# Designing a nanobody against YajD

The target was the putative HNH nuclease YajD.

Target sequence: MNSPPWRAWYKTARWRALRLTIFLRDLFTCQKCRLIEGDTSKLVCDHIIPHRGDERLFWDENNLQTLCKRCHDTVKQAAEQASLRTRGVWH

Starting nanobody: QLQLVESGGGLVQAGGSMRLSCAASGSIIGYIFGWHRQAPGKQRELVAAIYGGRTGYDDSVKGRFTISRDNTKNTVYLQMNSLKVEDTAVYYCARLSLSGSDKGYWGQGTQVTVSS

Folding the sequences together gives this model.
């Protein structure tokens, strides 16, 4: 079984260009904490609504935001904790 | 050791235009440049950025300000049109990095004052 096709989408020149387009649109500014980060290796181009393999949601620039690494990790951790509290499972 | 020197600021009436220049002591090719501004009592804010052939603008200046560059003169520009009193600030040119090795290089700033 091959990996989901959307995993390969992150490795494309199209994604790298889109990622940079979003950072420029957002002026390299984290949309959660408003800190400006000129080092793009410390920024994440984040899907606002999880795409779950949906090609439209994956490539939709309106479904993308700039987050700094800290805010991205915080949002991801909060979502995991909320999911565990709802189901009574923690991972 | 990059040096950035801003020029072109001054006093202008609302509705007027002004062009700021940021002269770099070295090549600007391959770097992100931005114009920031800081009004008294406010936080410094990024209003425009340029990287290669791509540009970005804060919503408050979109359609009125244009960032550009001249690689042969190692100079970055900010053309400001339809100026408003709320555009009054010290404007700073800065070089941002694609990596963590640069914390940024800043000019000393140039004052722009927009009178009503």

All structures and binding outcomes described here were predicted by a model, not measured.

## CDR2 beside the target's Leu27

The first design, G56M, scored below its parent, the starting nanobody, and was set aside. The binder's Gly56 (numbered sequentially along the chain) sat in CDR2, just grazing the target's Leu24 and Leu27. With methionine there, the model could not place the nanobody with confidence. Glycine has no side chain and allows unusual backbone angles, so the substitution may have caused crowding or strained the loop.

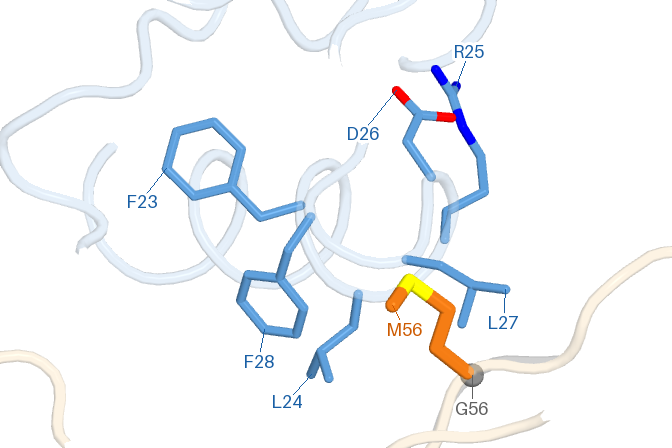
G56M laid onto the parent's pose near target residues Leu24 and Leu27, with the old residue in gray, the new one in orange and the target's residues in blue. Only one of the repeated predictions is pictured each time, with dashes for its possible hydrogen bonds; the discussion ignores those that don't recur across predictions.

Two positions along, D58Y scored about level with the parent. The binder's Asp58 had only brushed the target's Leu27, whereas the tyrosine rested against it. An aromatic ring is a reasonable partner for leucine, but the added contact brought no clear benefit, and Asp58 stayed.

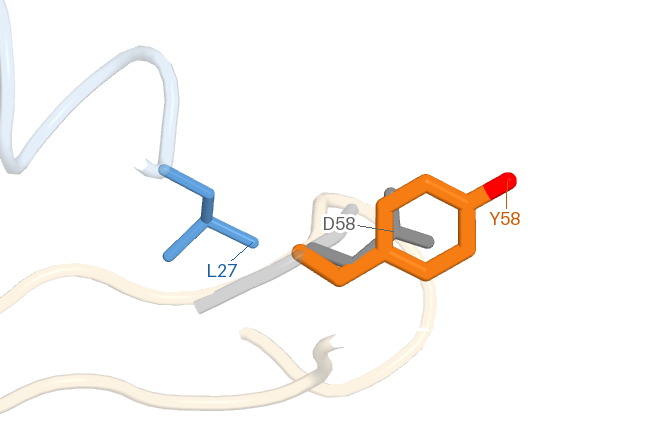
D58Y beside the target's Leu27.

Y57G made the nanobody less likely to bind, by the model, and was dropped. The binder's Tyr57 had only marginal contact with the target's Leu27, yet the glycine variant had no dependable binding position. The contacts do not explain this, though a second glycine beside Gly56 may have left CDR2 too flexible.

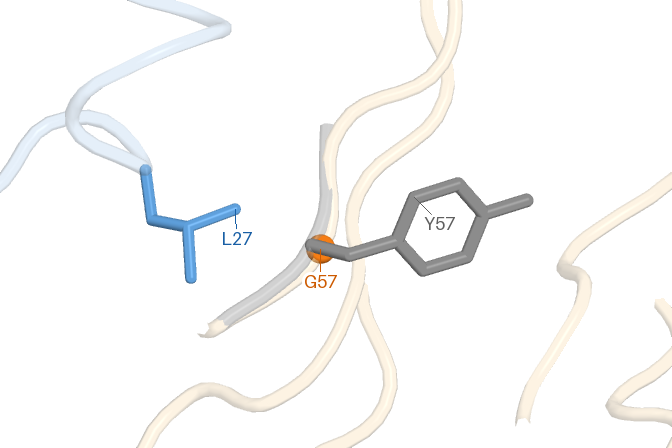
Y57G laid onto the parent's pose, with the target's Leu27.

## The target's helix and the loop around its Gly38

R54Y+S97G, with one substitution in CDR2 and one in CDR3, scored far above the starting nanobody and became the new parent. The binder's Arg54 had made a hydrogen bond to the backbone of the target's Ala17. Tyr54 instead lay against Ala17, Leu20 and Leu24, a nonpolar stretch of target helix that plausibly suited a ring better than a charged group.

In CDR3, Ser97 had skimmed the target's Gly38, Asp39 and Thr40, and Gly97 was just as loosely engaged with its Glu37, Gly38 and Asp39. The nanobody's pose also shifted. Although the tyrosine made the more visible new contacts, the gain belonged to the pair.

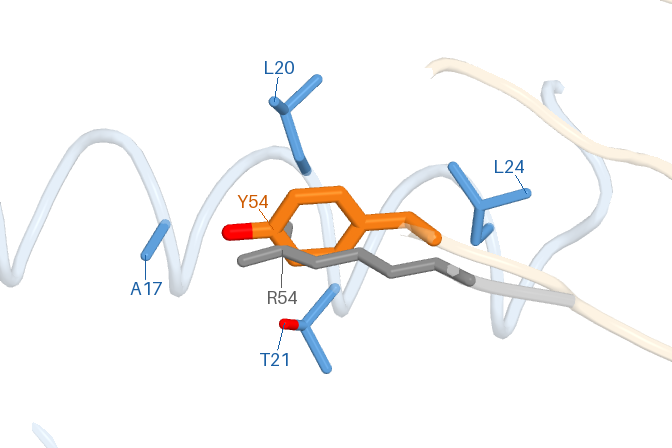
R54Y with the target's Ala17, Leu20, Thr21 and Leu24.

Y54L+L96Y scored far below this new parent. Leu54 still reached the target's helix, at Thr21 and Leu24, but lacked the tyrosine's packing against Ala17 and Leu20. In CDR3, Leu96 had leaned on the target's Phe28, while Tyr96 met the target's Gly38 instead. Both substitutions gave up hydrophobic contacts, so either could have caused the drop, and neither was kept.

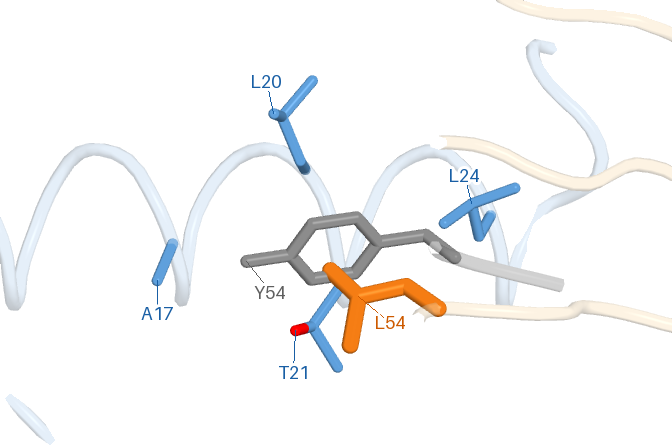
Y54L alongside target residues Ala17, Leu20, Thr21 and Leu24.

By the model, Y54S+G97R was much less likely to bind than the parent. The small, polar Ser54 hardly reached the target's Thr21 and Leu24, while Arg97 formed a salt bridge with its Asp39. In a shifted pose, the binder's Tyr51 settled against the target's Leu24, and the binder's Leu98 gained packing with target Leu20 and a backbone hydrogen bond to target Thr40. These additions may have failed to make up for the lost ring, or the arginine may have been a liability itself.

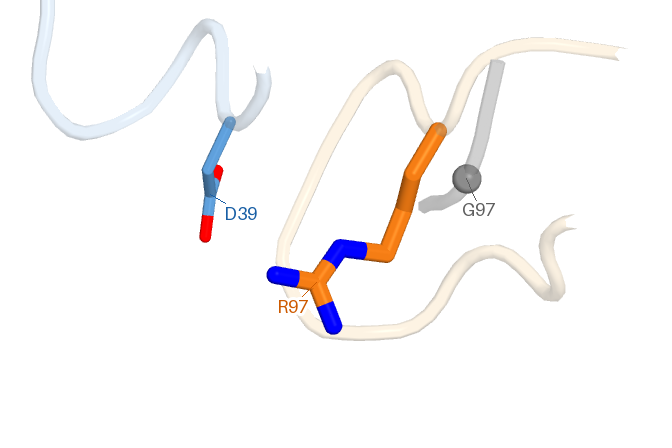
G97R and the target's Asp39, with the parent laid onto the new pose.

Next came Y54W+G97L, which also scored far below the parent. Tyr54's packing on the target helix and Gly97's light contact with the target loop gave way to a complex too uncertain to interpret. Tryptophan is aromatic but bulkier than tyrosine, and leucine added a greasy side chain near the target's acidic Glu37 and Asp39. Either could have been a poor fit.

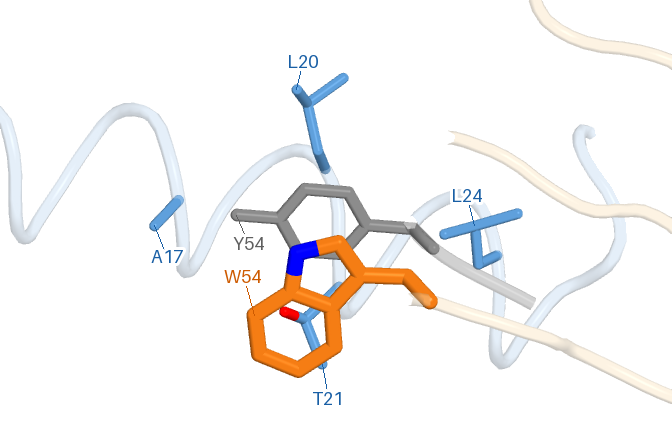
Y54W shown with Ala17, Leu20, Thr21 and Leu24 of the target.

Y54K, made alone, scored below the parent. The lysine formed a hydrogen bond to the target's Thr21 in place of the ring's contacts with Ala17, Leu20 and Leu24. Elsewhere, the binder's Tyr51 and Leu96 gained packing against the target's Leu24 and Gly38, respectively, and its Leu98 made a backbone hydrogen bond to target Thr40. Because only position 54 changed, this design showed that the tyrosine itself mattered, probably by covering the helix's nonpolar face. Tyr54 was retained.

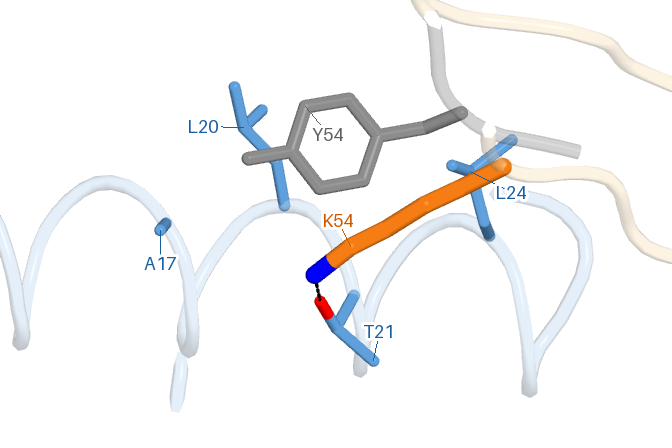
Y54K near the target's Thr21, with its Ala17, Leu20 and Leu24 also drawn.

## CDR1 and CDR2 around the target's Leu27 and Phe28

In CDR1, I32S scored above the parent and was carried forward. The binder's Ile32 had rested against the target's Phe28 and Gly38. Serine kept those contacts and added a hydrogen bond to the Gly38 backbone. A glycine leaves its backbone accessible, which may explain why a small polar neighbor did well here. The substitution also affected CDR2, where Tyr51 gained contact with the target's Phe28 and Tyr54 lost its packing against the target's Ala17.

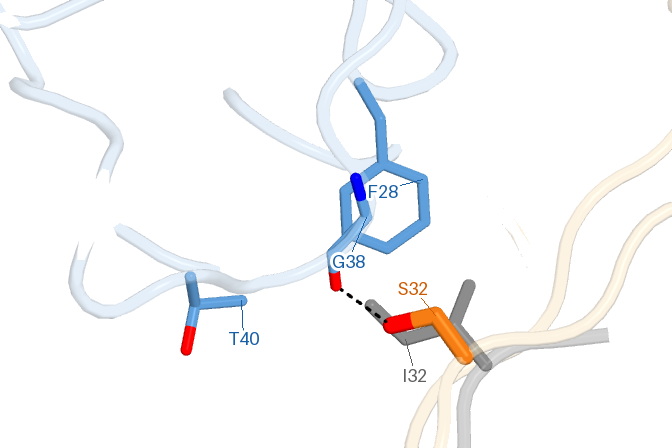
I32S with the target's Phe28, Gly38 and Thr40.

D58W left the nanobody far less likely to bind than its Ser32 parent, according to the model. Asp58 had been at the fringe of the interface, just within reach of the target's Leu27, and with tryptophan no reliable pose emerged. Tyrosine had been tolerated here in the starting design, so the trouble may have been the larger double ring, or the different pose of this parent.

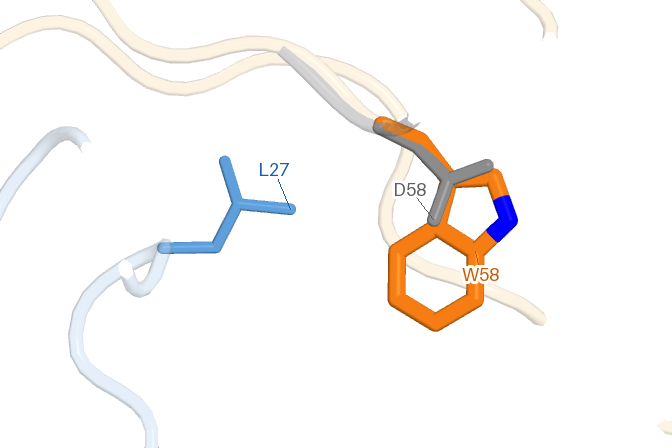
D58W overlaid on the parent's pose beside the target's Leu27.

Y54K was then tried on the Ser32 parent and scored far below it. Tyr54's packing against the target's Leu20 and Leu24 was replaced by a hydrogen bond from lysine to the backbone of target Arg25, and the nanobody sat in a different pose. In both backgrounds, then, lysine found a polar partner that appeared to be a poor trade for the ring.

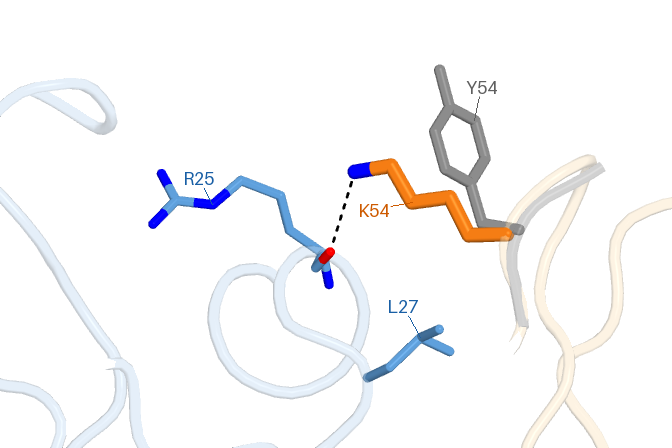
Y54K with the target's Arg25 and Leu27, the parent laid onto the new pose.

## The target's Gly38, Asp39 and Phe28

G97D made binding more likely, by the model, and this design became the parent. Where Gly97 had made only glancing contact with the target's Glu37 and Gly38, Asp97 packed against its Asp39. The backbone of the binder's neighboring Leu96 also gained a hydrogen bond to the backbone of target Gly38. Two aspartates would ordinarily repel, so charge matching does not explain the gain. More plausibly, Asp97 favored a CDR3 shape that let the backbones pair.

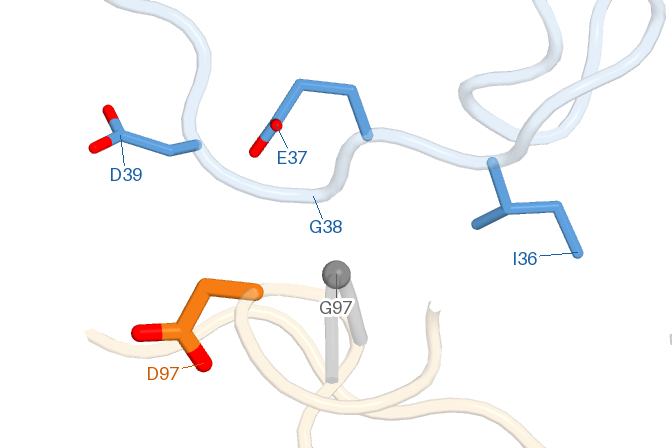
G97D next to the target's Ile36, Glu37, Gly38 and Asp39.

The CDR2 substitution A49I scored far below the Asp97 parent and was discarded. The binder's Ala49 had set its methyl group against the target's Phe28, and with isoleucine the model found no convincing arrangement of the complex. The binder's Ser32, Tyr51 and Leu96 were gathered around the same ring, so there was probably little room for a larger, branched side chain.

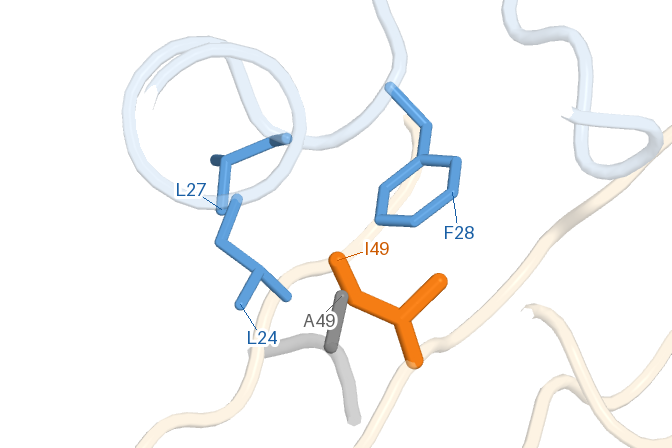
A49I with target residues Leu24, Leu27 and Phe28.

With D97P, the model rated the nanobody much less likely to bind than the parent. Proline lay against the target's Gly38 rather than its Asp39, and the backbone hydrogen bond between binder Leu96 and target Gly38 disappeared. Proline's ring restricts the backbone and may have pulled its neighbor out of alignment, in keeping with the idea that position 97 acted through loop shape.

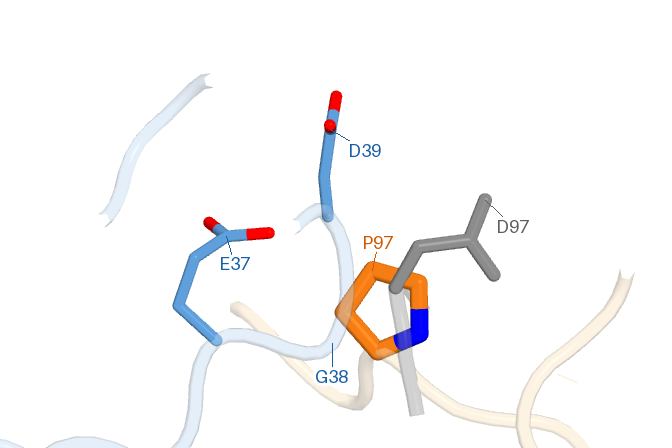
D97P beside the target's Glu37, Gly38 and Asp39.

## Along CDR2, from Tyr51 to Tyr57

G56I scored far below the parent. The binder's Gly56 still lay at the very edge of contact with the target's Leu24 and Leu27, and isoleucine, like methionine earlier, left the binding pose unresolved. Both a flexible and a branched hydrophobic side chain had now fared poorly, suggesting that this spot needed glycine's small size or its backbone freedom.

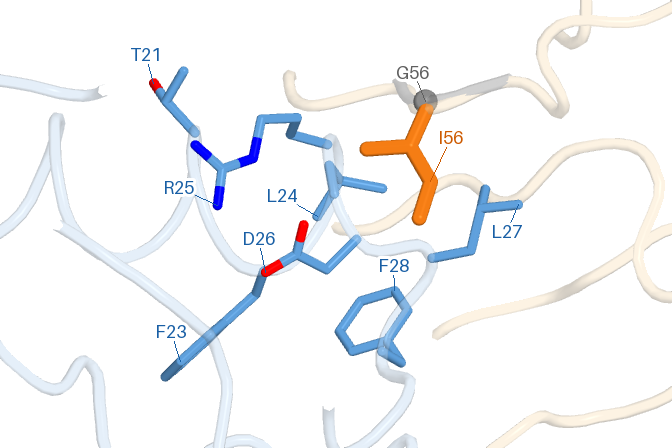
G56I laid onto the parent's pose, with target residues including Leu24, Leu27 and Phe28.

The double substitution Y51R+D97G likewise scored far below the parent. The binder's Tyr51 had spanned the target's Leu20, Phe28 and Thr40; arginine kept Phe28 and Thr40 but lost Leu20. Gly97 only skirted the target loop, and the backbone hydrogen bond from binder Leu96 to target Gly38 was lost again, although binder Ser32 picked up packing against that glycine. Returning to Gly97 undid an earlier gain, so the drop could not be assigned to arginine alone.

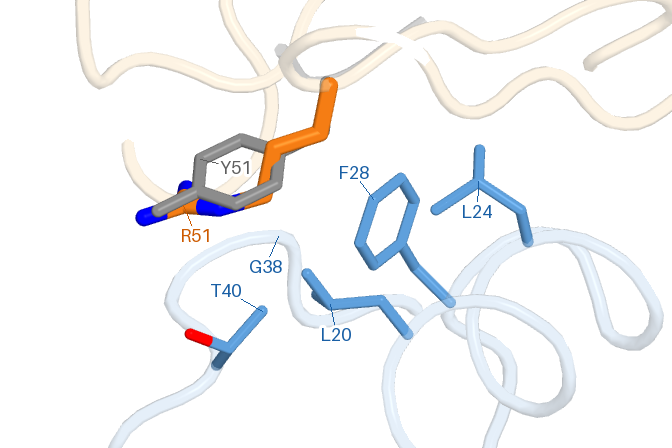
Y51R among the target's Leu20, Leu24, Phe28, Gly38 and Thr40.

Y57V was about as likely to bind as the parent, by the model, and was not adopted. The binder's Tyr57 had faint contact with the target's Leu24 and Leu27, and valine stayed just in touch with Leu27. Taken with the earlier Y57G, this suggested that the ring was dispensable, but that having a side chain here helped support CDR2.

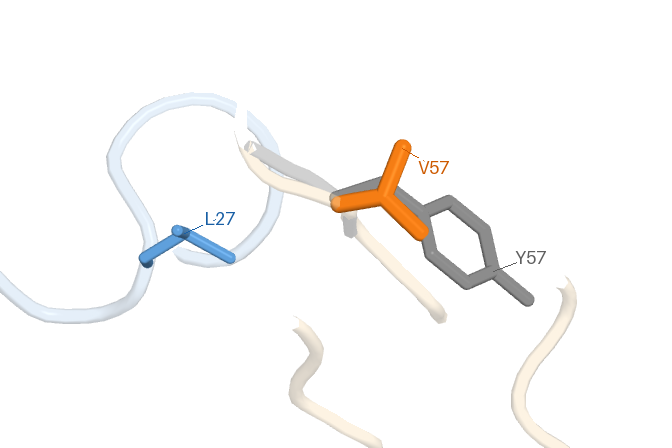
Y57V near the target's Leu27.

## What YajD wants from a binder

The best design was the one produced by G97D. It carried I32S+R54Y+S97D relative to the starting nanobody and scored far above it, with a confidently predicted interface.

Final sequence: QLQLVESGGGLVQAGGSMRLSCAASGSIIGYSFGWHRQAPGKQRELVAAIYGGYTGYDDSVKGRFTISRDNTKNTVYLQMNSLKVEDTAVYYCARLDLSGSDKGYWGQGTQVTVSS

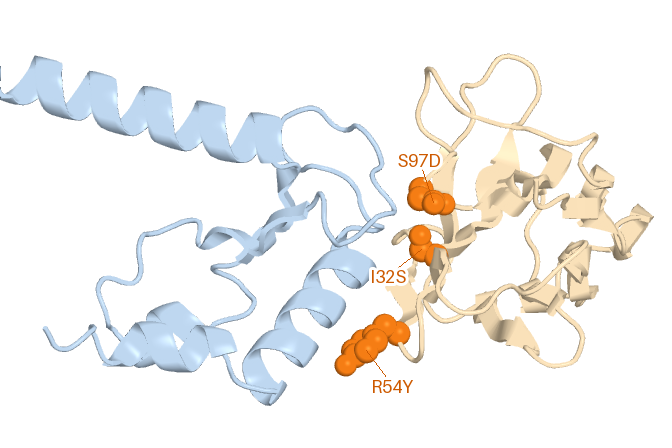
The final complex, with YajD in pale blue, the nanobody in pale orange and the side chains that differ from the start as orange spheres.

The predictions favored a binder that covered the target's nonpolar Leu20, Leu24, Leu27 and Phe28. Tyrosine was the preferred residue at binder position 54, where it lay across the target's Leu20 and Leu24. It beat lysine directly, while arginine, leucine, serine and tryptophan were compared only alongside other substitutions. The binder's Ser32, Ala49, Tyr51 and Leu96 surrounded the target's Phe28. Small alanine was preferred to isoleucine at 49, whereas the case for aromatic Tyr51 and aliphatic Leu96 rested on their contacts and on paired substitutions. Framework Leu46, never varied, met the target's Leu27 and Ile36.

At the target's Gly38 loop, the predictions favored hydrogen bonds to the backbone. That meant a small, polar serine at binder position 32, and an aspartate at 97, which accompanied backbone pairing by Leu96. Glycine or proline at 97 lacked that pairing and scored lower.

The model disfavored bulky replacements for the binder's Ala49 and Gly56, along with glycine at 57 and tryptophan at 58. Valine at 57 and tyrosine at 58 were tolerated but offered no advantage. Above all, it favored keeping Tyr54 on the helix: every design that gave it up scored below its parent, even when a new hydrogen bond or salt bridge appeared.